Mutating a minibinder against a RelE/ParE family toxin

The target was a type II toxin-antitoxin system RelE/ParE family toxin from Enorma sp.

Target sequence: MAYSVTRSAEFTGQLSQTVEYVHGTLCSPRAAKAIVDELERQIRLVSEHPLWFPIDQRMSDIFGMDIHRISIRSYVAYYLVSDVSQTVHLITFRHQSQDISTYESFDSYES

Starting binder sequence: DALDEAERKILRNQLRLYESGMKEHIEESRQQKLAELEELEAELAREPDSPEAREKRRRIERLRRILALYPDVEDPEEAERILRARQ

Every structure and binding effect described here was predicted by computation rather than measured.

Step 1. With N13→F + E28→H, the binder ended up with far worse predicted binding than the starting design, our first baseline. Binder N13, on helix 1, had hydrogen-bonded to the backbone of target I62 and leaned on F63. Binder E28, on helix 2, had hydrogen-bonded to target S82 and the D83 backbone. The variant could not be placed reliably. Rings may have suited these polar contacts poorly, but the two effects could not be separated.

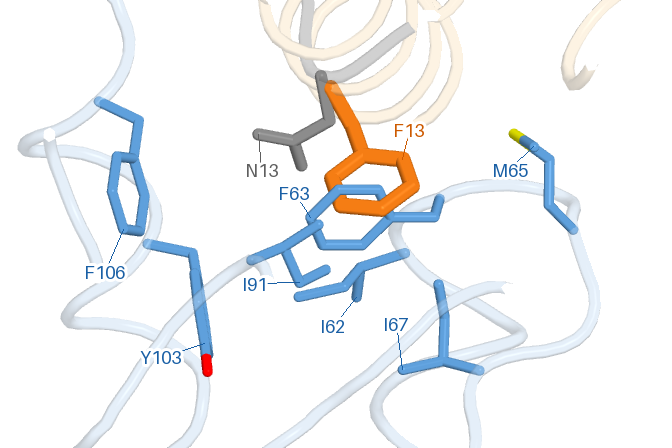
N13→F laid onto the baseline pose near target I62 and F63, with the old side chain gray, the new one orange and target residues blue. The close-ups each come from a single predicted structure, whose polar contacts are dashed; some don't hold up in repeat predictions, and the text doesn't count them.

Step 2. I10→L was annotated as strongly affinity-reducing in the prediction. Binder I10, on helix 1, had nestled against target I62, F63 and G64, and with leucine no dependable pose emerged. The two side chains are similarly hydrophobic and differ in where they branch, so shape probably mattered here.

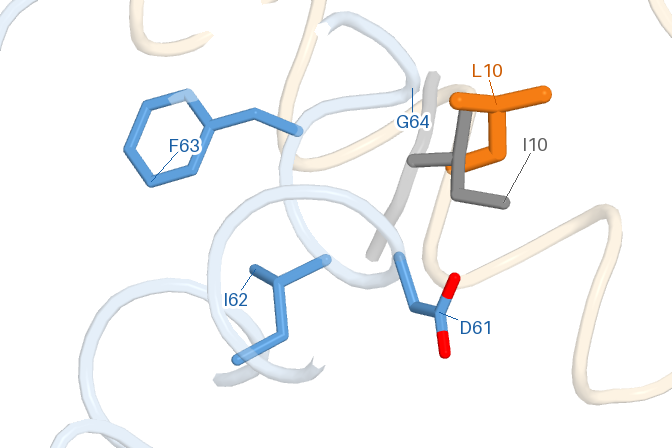
I10→L beside target D61, I62, F63 and G64.

Step 3. M22→S + K33→F, when placed in the baseline, shifted predicted binding sharply for the worse. Binder M22, in a loop, had rested on target H89, while K33 on binder helix 2 only grazed the target loop from G64 to D66. Serine may have been too short to reach the histidine, but the new pose was too uncertain to check.

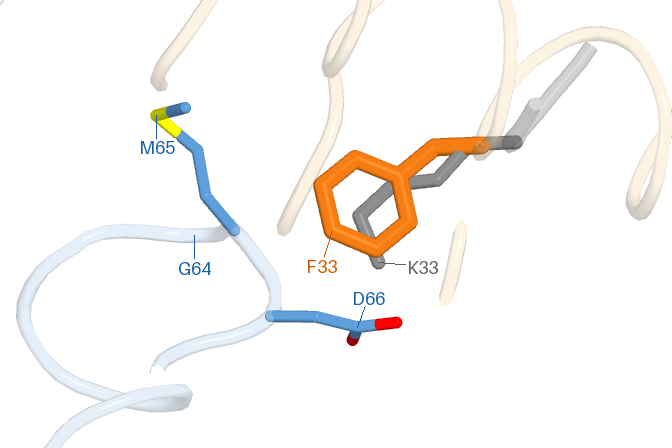
K33→F laid onto the baseline pose near target G64, M65 and D66.

Step 4. The binder bearing Q87→L was predicted to stick to the target worse than the baseline. Q87, the binder's last residue, had held no lasting target contact, and the variant had no trustworthy pose. The contacts did not explain the loss.

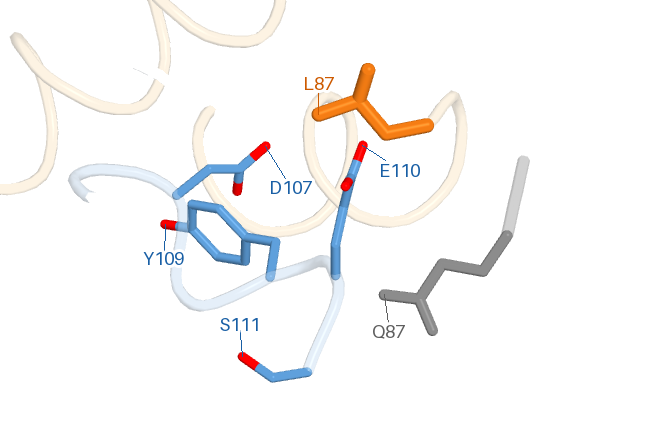
Q87→L laid onto the baseline pose near target Y109, E110 and S111.

Step 5. When E5→R + R12→W was applied, computed binding went down steeply. On binder helix 1, E5 had merely brushed target E104, but R12 had formed a salt bridge with target E110. Tryptophan cannot pair with a carboxylate that way, which suggested a cause, although the variant's placement was unresolved and neither mutation was tried alone.

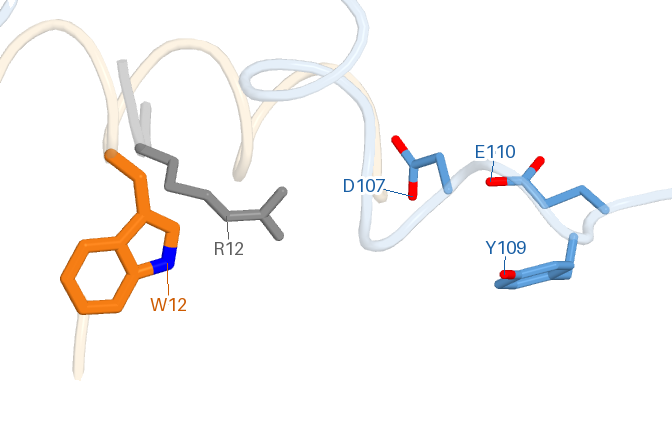
R12→W beside target D107, Y109 and E110.

Step 6. Predicted binding by the Q14→I + H25→F variant surpassed that of the baseline, and both mutations were kept. On binder helix 2, H25 had lain against target strand residues L80, V81 and S82, and F25 extended that footprint to target T87 and H89. Binder Q14 had hydrogen-bonded to the backbone of target F63 and touched M65, whereas I14 only skimmed F63. Binder I10 also came away from target I62. The larger, less polar ring plausibly covered the strands well enough to outweigh those losses, though the gain belonged to the pair.

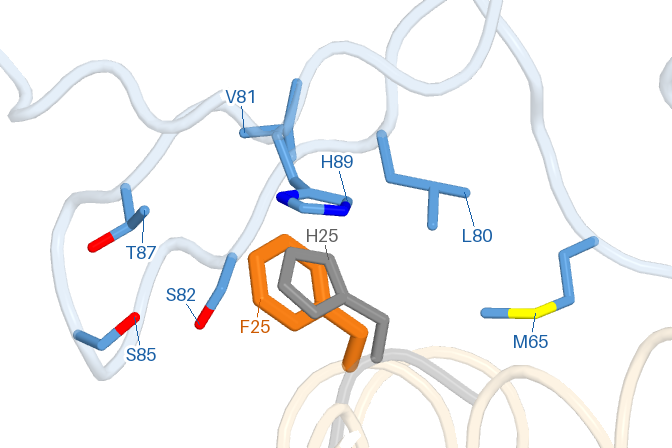
H25→F beside target L80, V81, S82, T87 and H89.

Step 7. As for E24→Y, the binder ended up binding far worse in the prediction. E24, on binder helix 2, had made only glancing contact with target S82, V84 and S85, and the variant had no convincing pose. A bulky ring may have fitted badly beside that target loop, but such light contacts hardly accounted for so large a drop.

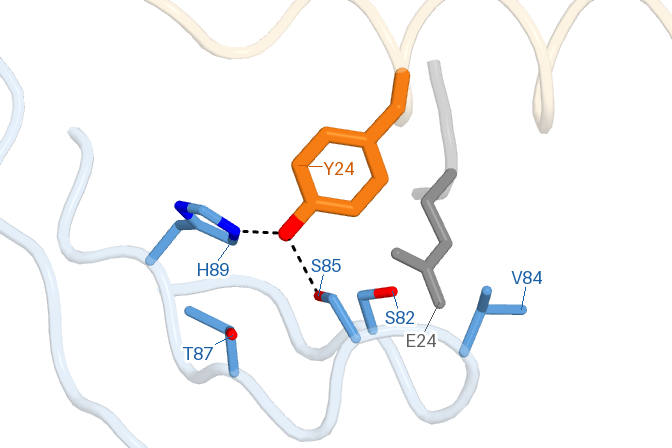
E24→Y near target S82, V84 and S85.

Step 8. N13→K + F25→L came out of the computation as strongly affinity-reducing, with no reliable pose. It replaced both the binder asparagine that bonded to the backbone of target I62 and the ring that spanned target L80, T87 and H89. Either could have been responsible. As in step 1, the result was consistent with a need for a compact amide at binder position 13.

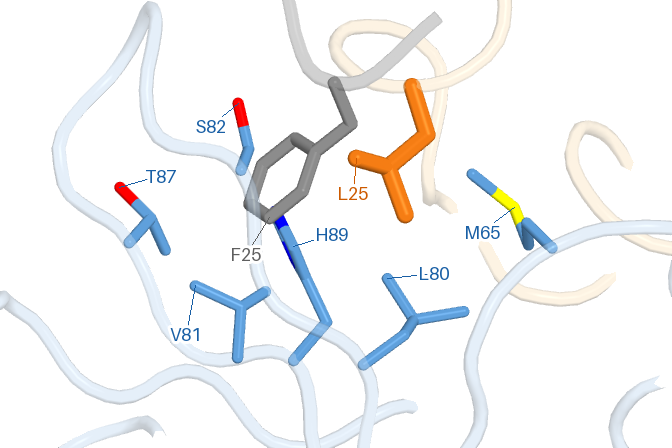
F25→L beside target L80, S82, T87 and H89.

Step 9. D72→L, introduced into the baseline, shifted predicted binding favorably and was carried forward. Neither side chain at this position on binder helix 3 engaged the target consistently. Elsewhere, binder K33 gained a hydrogen bond to the backbone of target G64, and binder R16 lost a salt bridge with target E10. Leucine is a better helix former than aspartate, so the benefit may have come indirectly, through the binder's own fold.

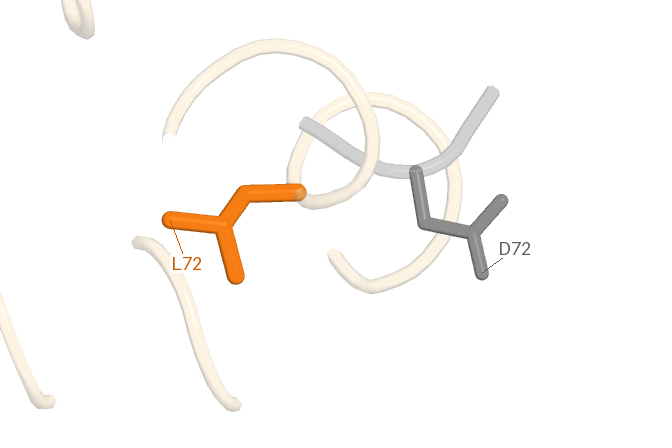
D72→L, with the old binder laid onto the new pose and no target residue close enough to draw.

Step 10. The binder carrying Y70→T was predicted to hold the target better than the baseline, and replaced it. Binder Y70 had hydrogen-bonded to the backbone of target G64, while T70 made no persistent contact. Earlier in the same helix, however, binder I66 now met target G64, and binder R62 gained a salt bridge and a backbone hydrogen bond with target D61. Removing the long ring may have let helix 3 settle against the target.

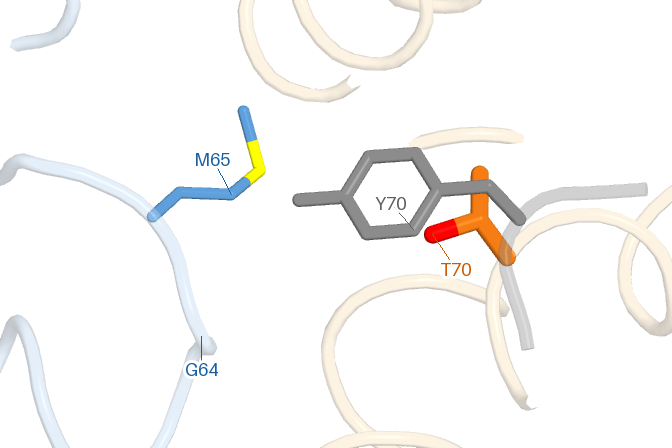
Y70→T near target G64 and M65.

Step 11. Once I26→V was applied, predicted binding went down, so isoleucine stayed. Both side chains, on binder helix 2, sat against target M65. Valine is one carbon smaller and presumably filled the space beside the methionine less well.

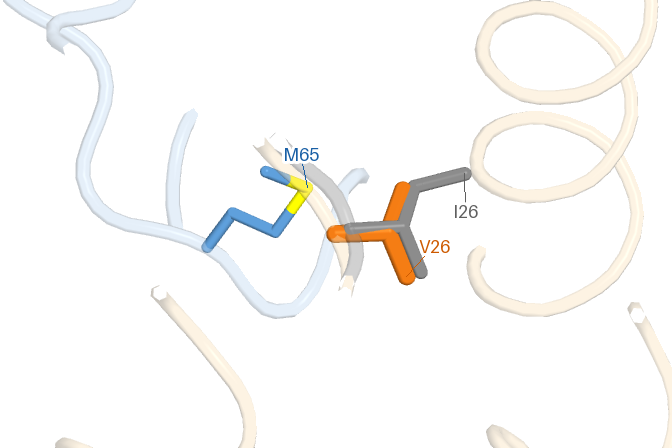
I26→V beside target M65.

Step 12. Computed binding by the R16→S + E74→K variant exceeded that of the baseline, and the pair was retained. In the baseline model, binder R16 was again paired with target E10, and also hydrogen-bonded to the T102 backbone and touched Y103. Its replacement only brushed target S105 and S108, and binder position 74 had no stable contact either way. Along binder helix 1, K9 gained a hydrogen bond to the backbone of target S101, N13 one to that of target F63, and R12 a salt bridge with target E104. Binder I10, I26 and K33 lost their respective interactions with target F63, M65 and G64. A small residue at 16 may have let its neighbors engage better, though a contribution from binder K74 could not be excluded.

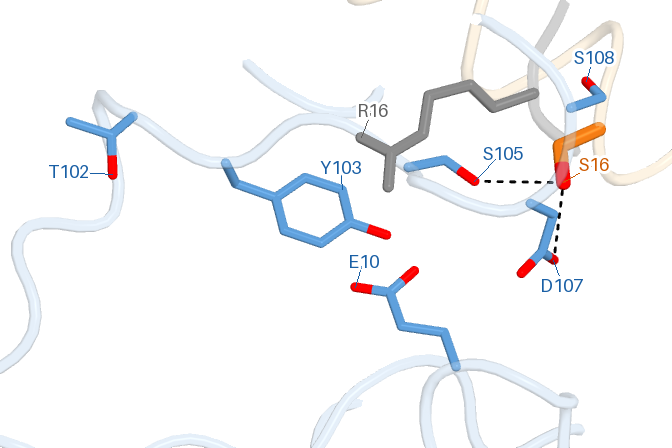
R16→S among target E10, T102, Y103, S105 and S108.

Step 13. With S16→H, the binder ended up with weaker predicted binding, and serine stayed. The histidine pressed against target S105, and binder I10 and I26 recovered their contacts with target F63 and M65. However, binder N13 lost its hydrogen bond to the target F63 backbone, and binder R59 its salt bridge with target D61. Taken with the arginine, this suggested that bulk at position 16 bought local contact at the expense of polar interactions elsewhere.

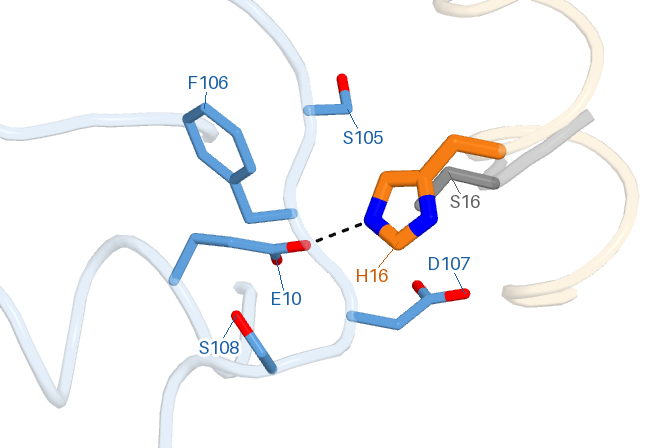
S16→H near target S105, F106 and S108.

Step 14. For R12→D + E28→D, the predicted effect was strongly affinity-reducing. Binder D28 preserved the glutamate's hydrogen bonds to target S82 and the D83 and V84 backbone, whereas binder D12 let go of target E104. Binder K9 and N13 lost hydrogen bonds to the backbone of target S101 and S105, and binder I66 left target G64. Charge reversal beside the target's acidic C-terminal stretch seemed the likelier cause, although it was not isolated.

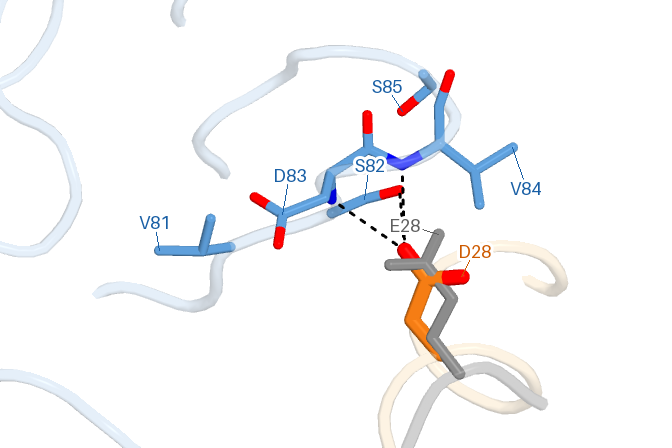
E28→D beside target S82, D83 and V84.

Step 15. L83→K, when placed in the baseline, shifted modelled binding very unfavorably. Neither residue, on binder helix 4, kept up contact with the target. Binder E28 and R62 picked up contacts with target D83 and D61, but binder K9, R59 and I66 lost interactions with target S101, D61 and G64, respectively. Such scattered changes suggested that a charge here disturbed the packing that held the binder's helices in place.

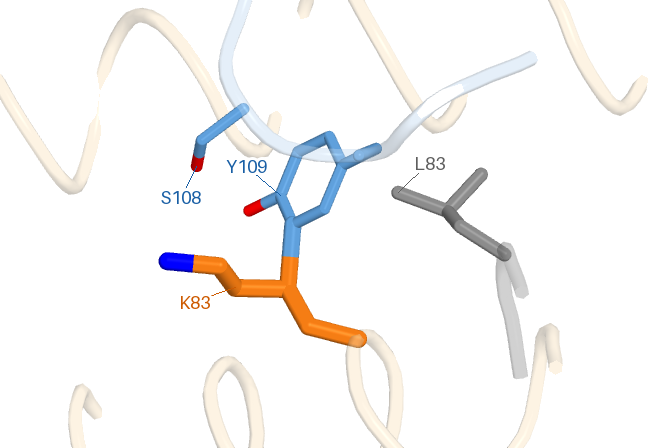
L83→K near target S108 and Y109, with the old binder laid onto the new pose.

Step 16. The binder bearing M22→L + Q31→E was expected to stick less well than the baseline. Binder L22 rested on target H89 as methionine had, and binder position 31 had no regular partner before or after. Binder N13 did lose its hydrogen bond to the target F63 backbone, but contacts at the mutated sites offered no explanation.

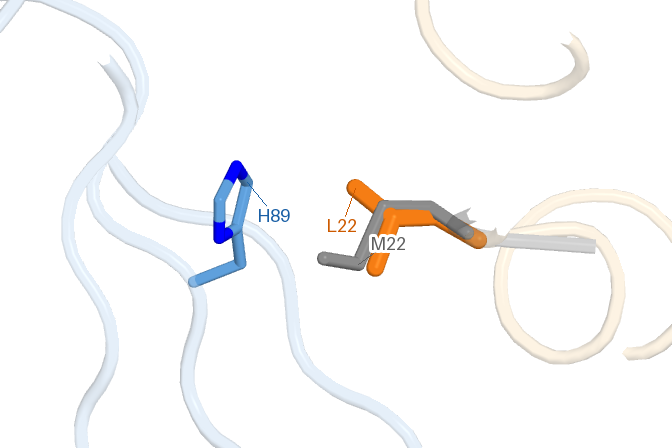
M22→L beside target H89.

Step 17. Predicted binding by the F25→L + E78→S variant trailed that of the baseline, which stood. Binder L25 kept target L80 and S82 and reached M65, but gave up V81, T87 and H89. Binder position 78 remained without a firm contact. Binder K9, S16 and E24 found new contacts with target Y103, F106 and V84, while binder R12 lost its salt bridge to target E104 and N13 its hydrogen bond to target S105. Together with steps 6 and 8, this pointed toward a broad, nonpolar ring at 25, though a second mutation was present each time.

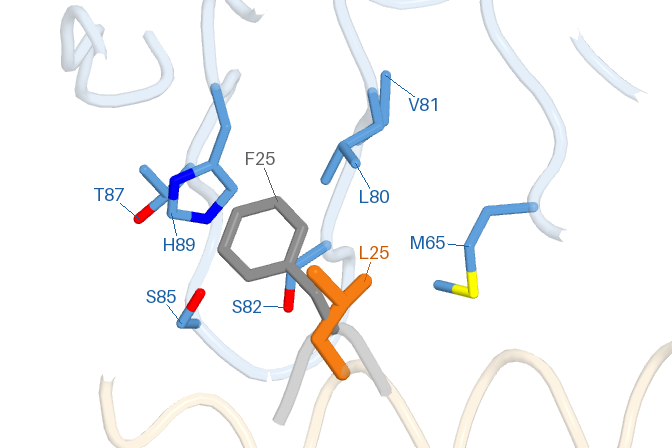
F25→L among target M65, L80, S82, T87 and H89.

The best design was the one reached in step 12, carrying Q14→I + R16→S + H25→F + Y70→T + D72→L + E74→K. It was predicted to bind far better than the start, and its interface was modelled with confidence.

Final binder sequence: DALDEAERKILRNILSLYESGMKEFIEESRQQKLAELEELEAELAREPDSPEAREKRRRIERLRRILALTPLVKDPEEAERILRARQ

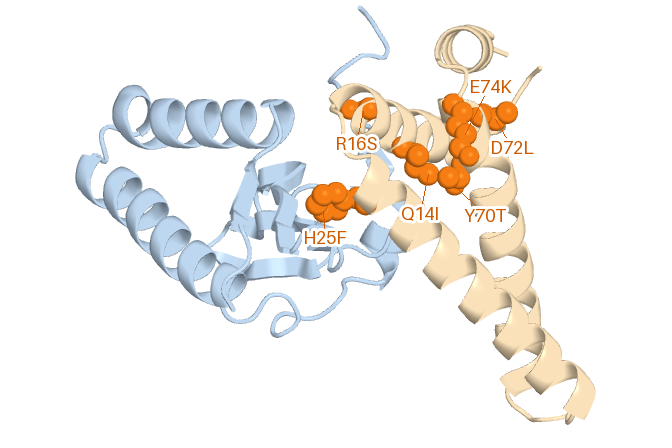
The final complex, with the target pale blue, the binder pale orange and side chains that differ from the start as orange spheres.

Against this target, the predictions favored a hydrophobic center. Binder L17 lay on target F63, M65 and L80, a phenylalanine at binder 25 covered the target strands bearing L80 and H89, and binder M22 also met H89. Isoleucine was preferred to leucine at binder 10 and to valine at binder 26, so even conservative swaps were costly.

Around that center they favored hydrogen bonds to the target's backbone, from an asparagine at binder 13 to target F63 and S105, and from a glutamate at binder 28 to target D83 and V84. Basic side chains suited the acidic rim: binder K9 and R12 faced target E104, K33 paired with target D66, R59 and R62 with target D61, and R86 with target E110.

Within the binder, the predictions also favored small residues at 16 and 70, even at the price of direct contacts, and leucines at 72 and 83, probably for structural support. They disfavored tyrosine at 24, lysine at 83 and leucine at 87 and, on the evidence of paired mutations only, replacing R12, N13, M22, F25 or E28.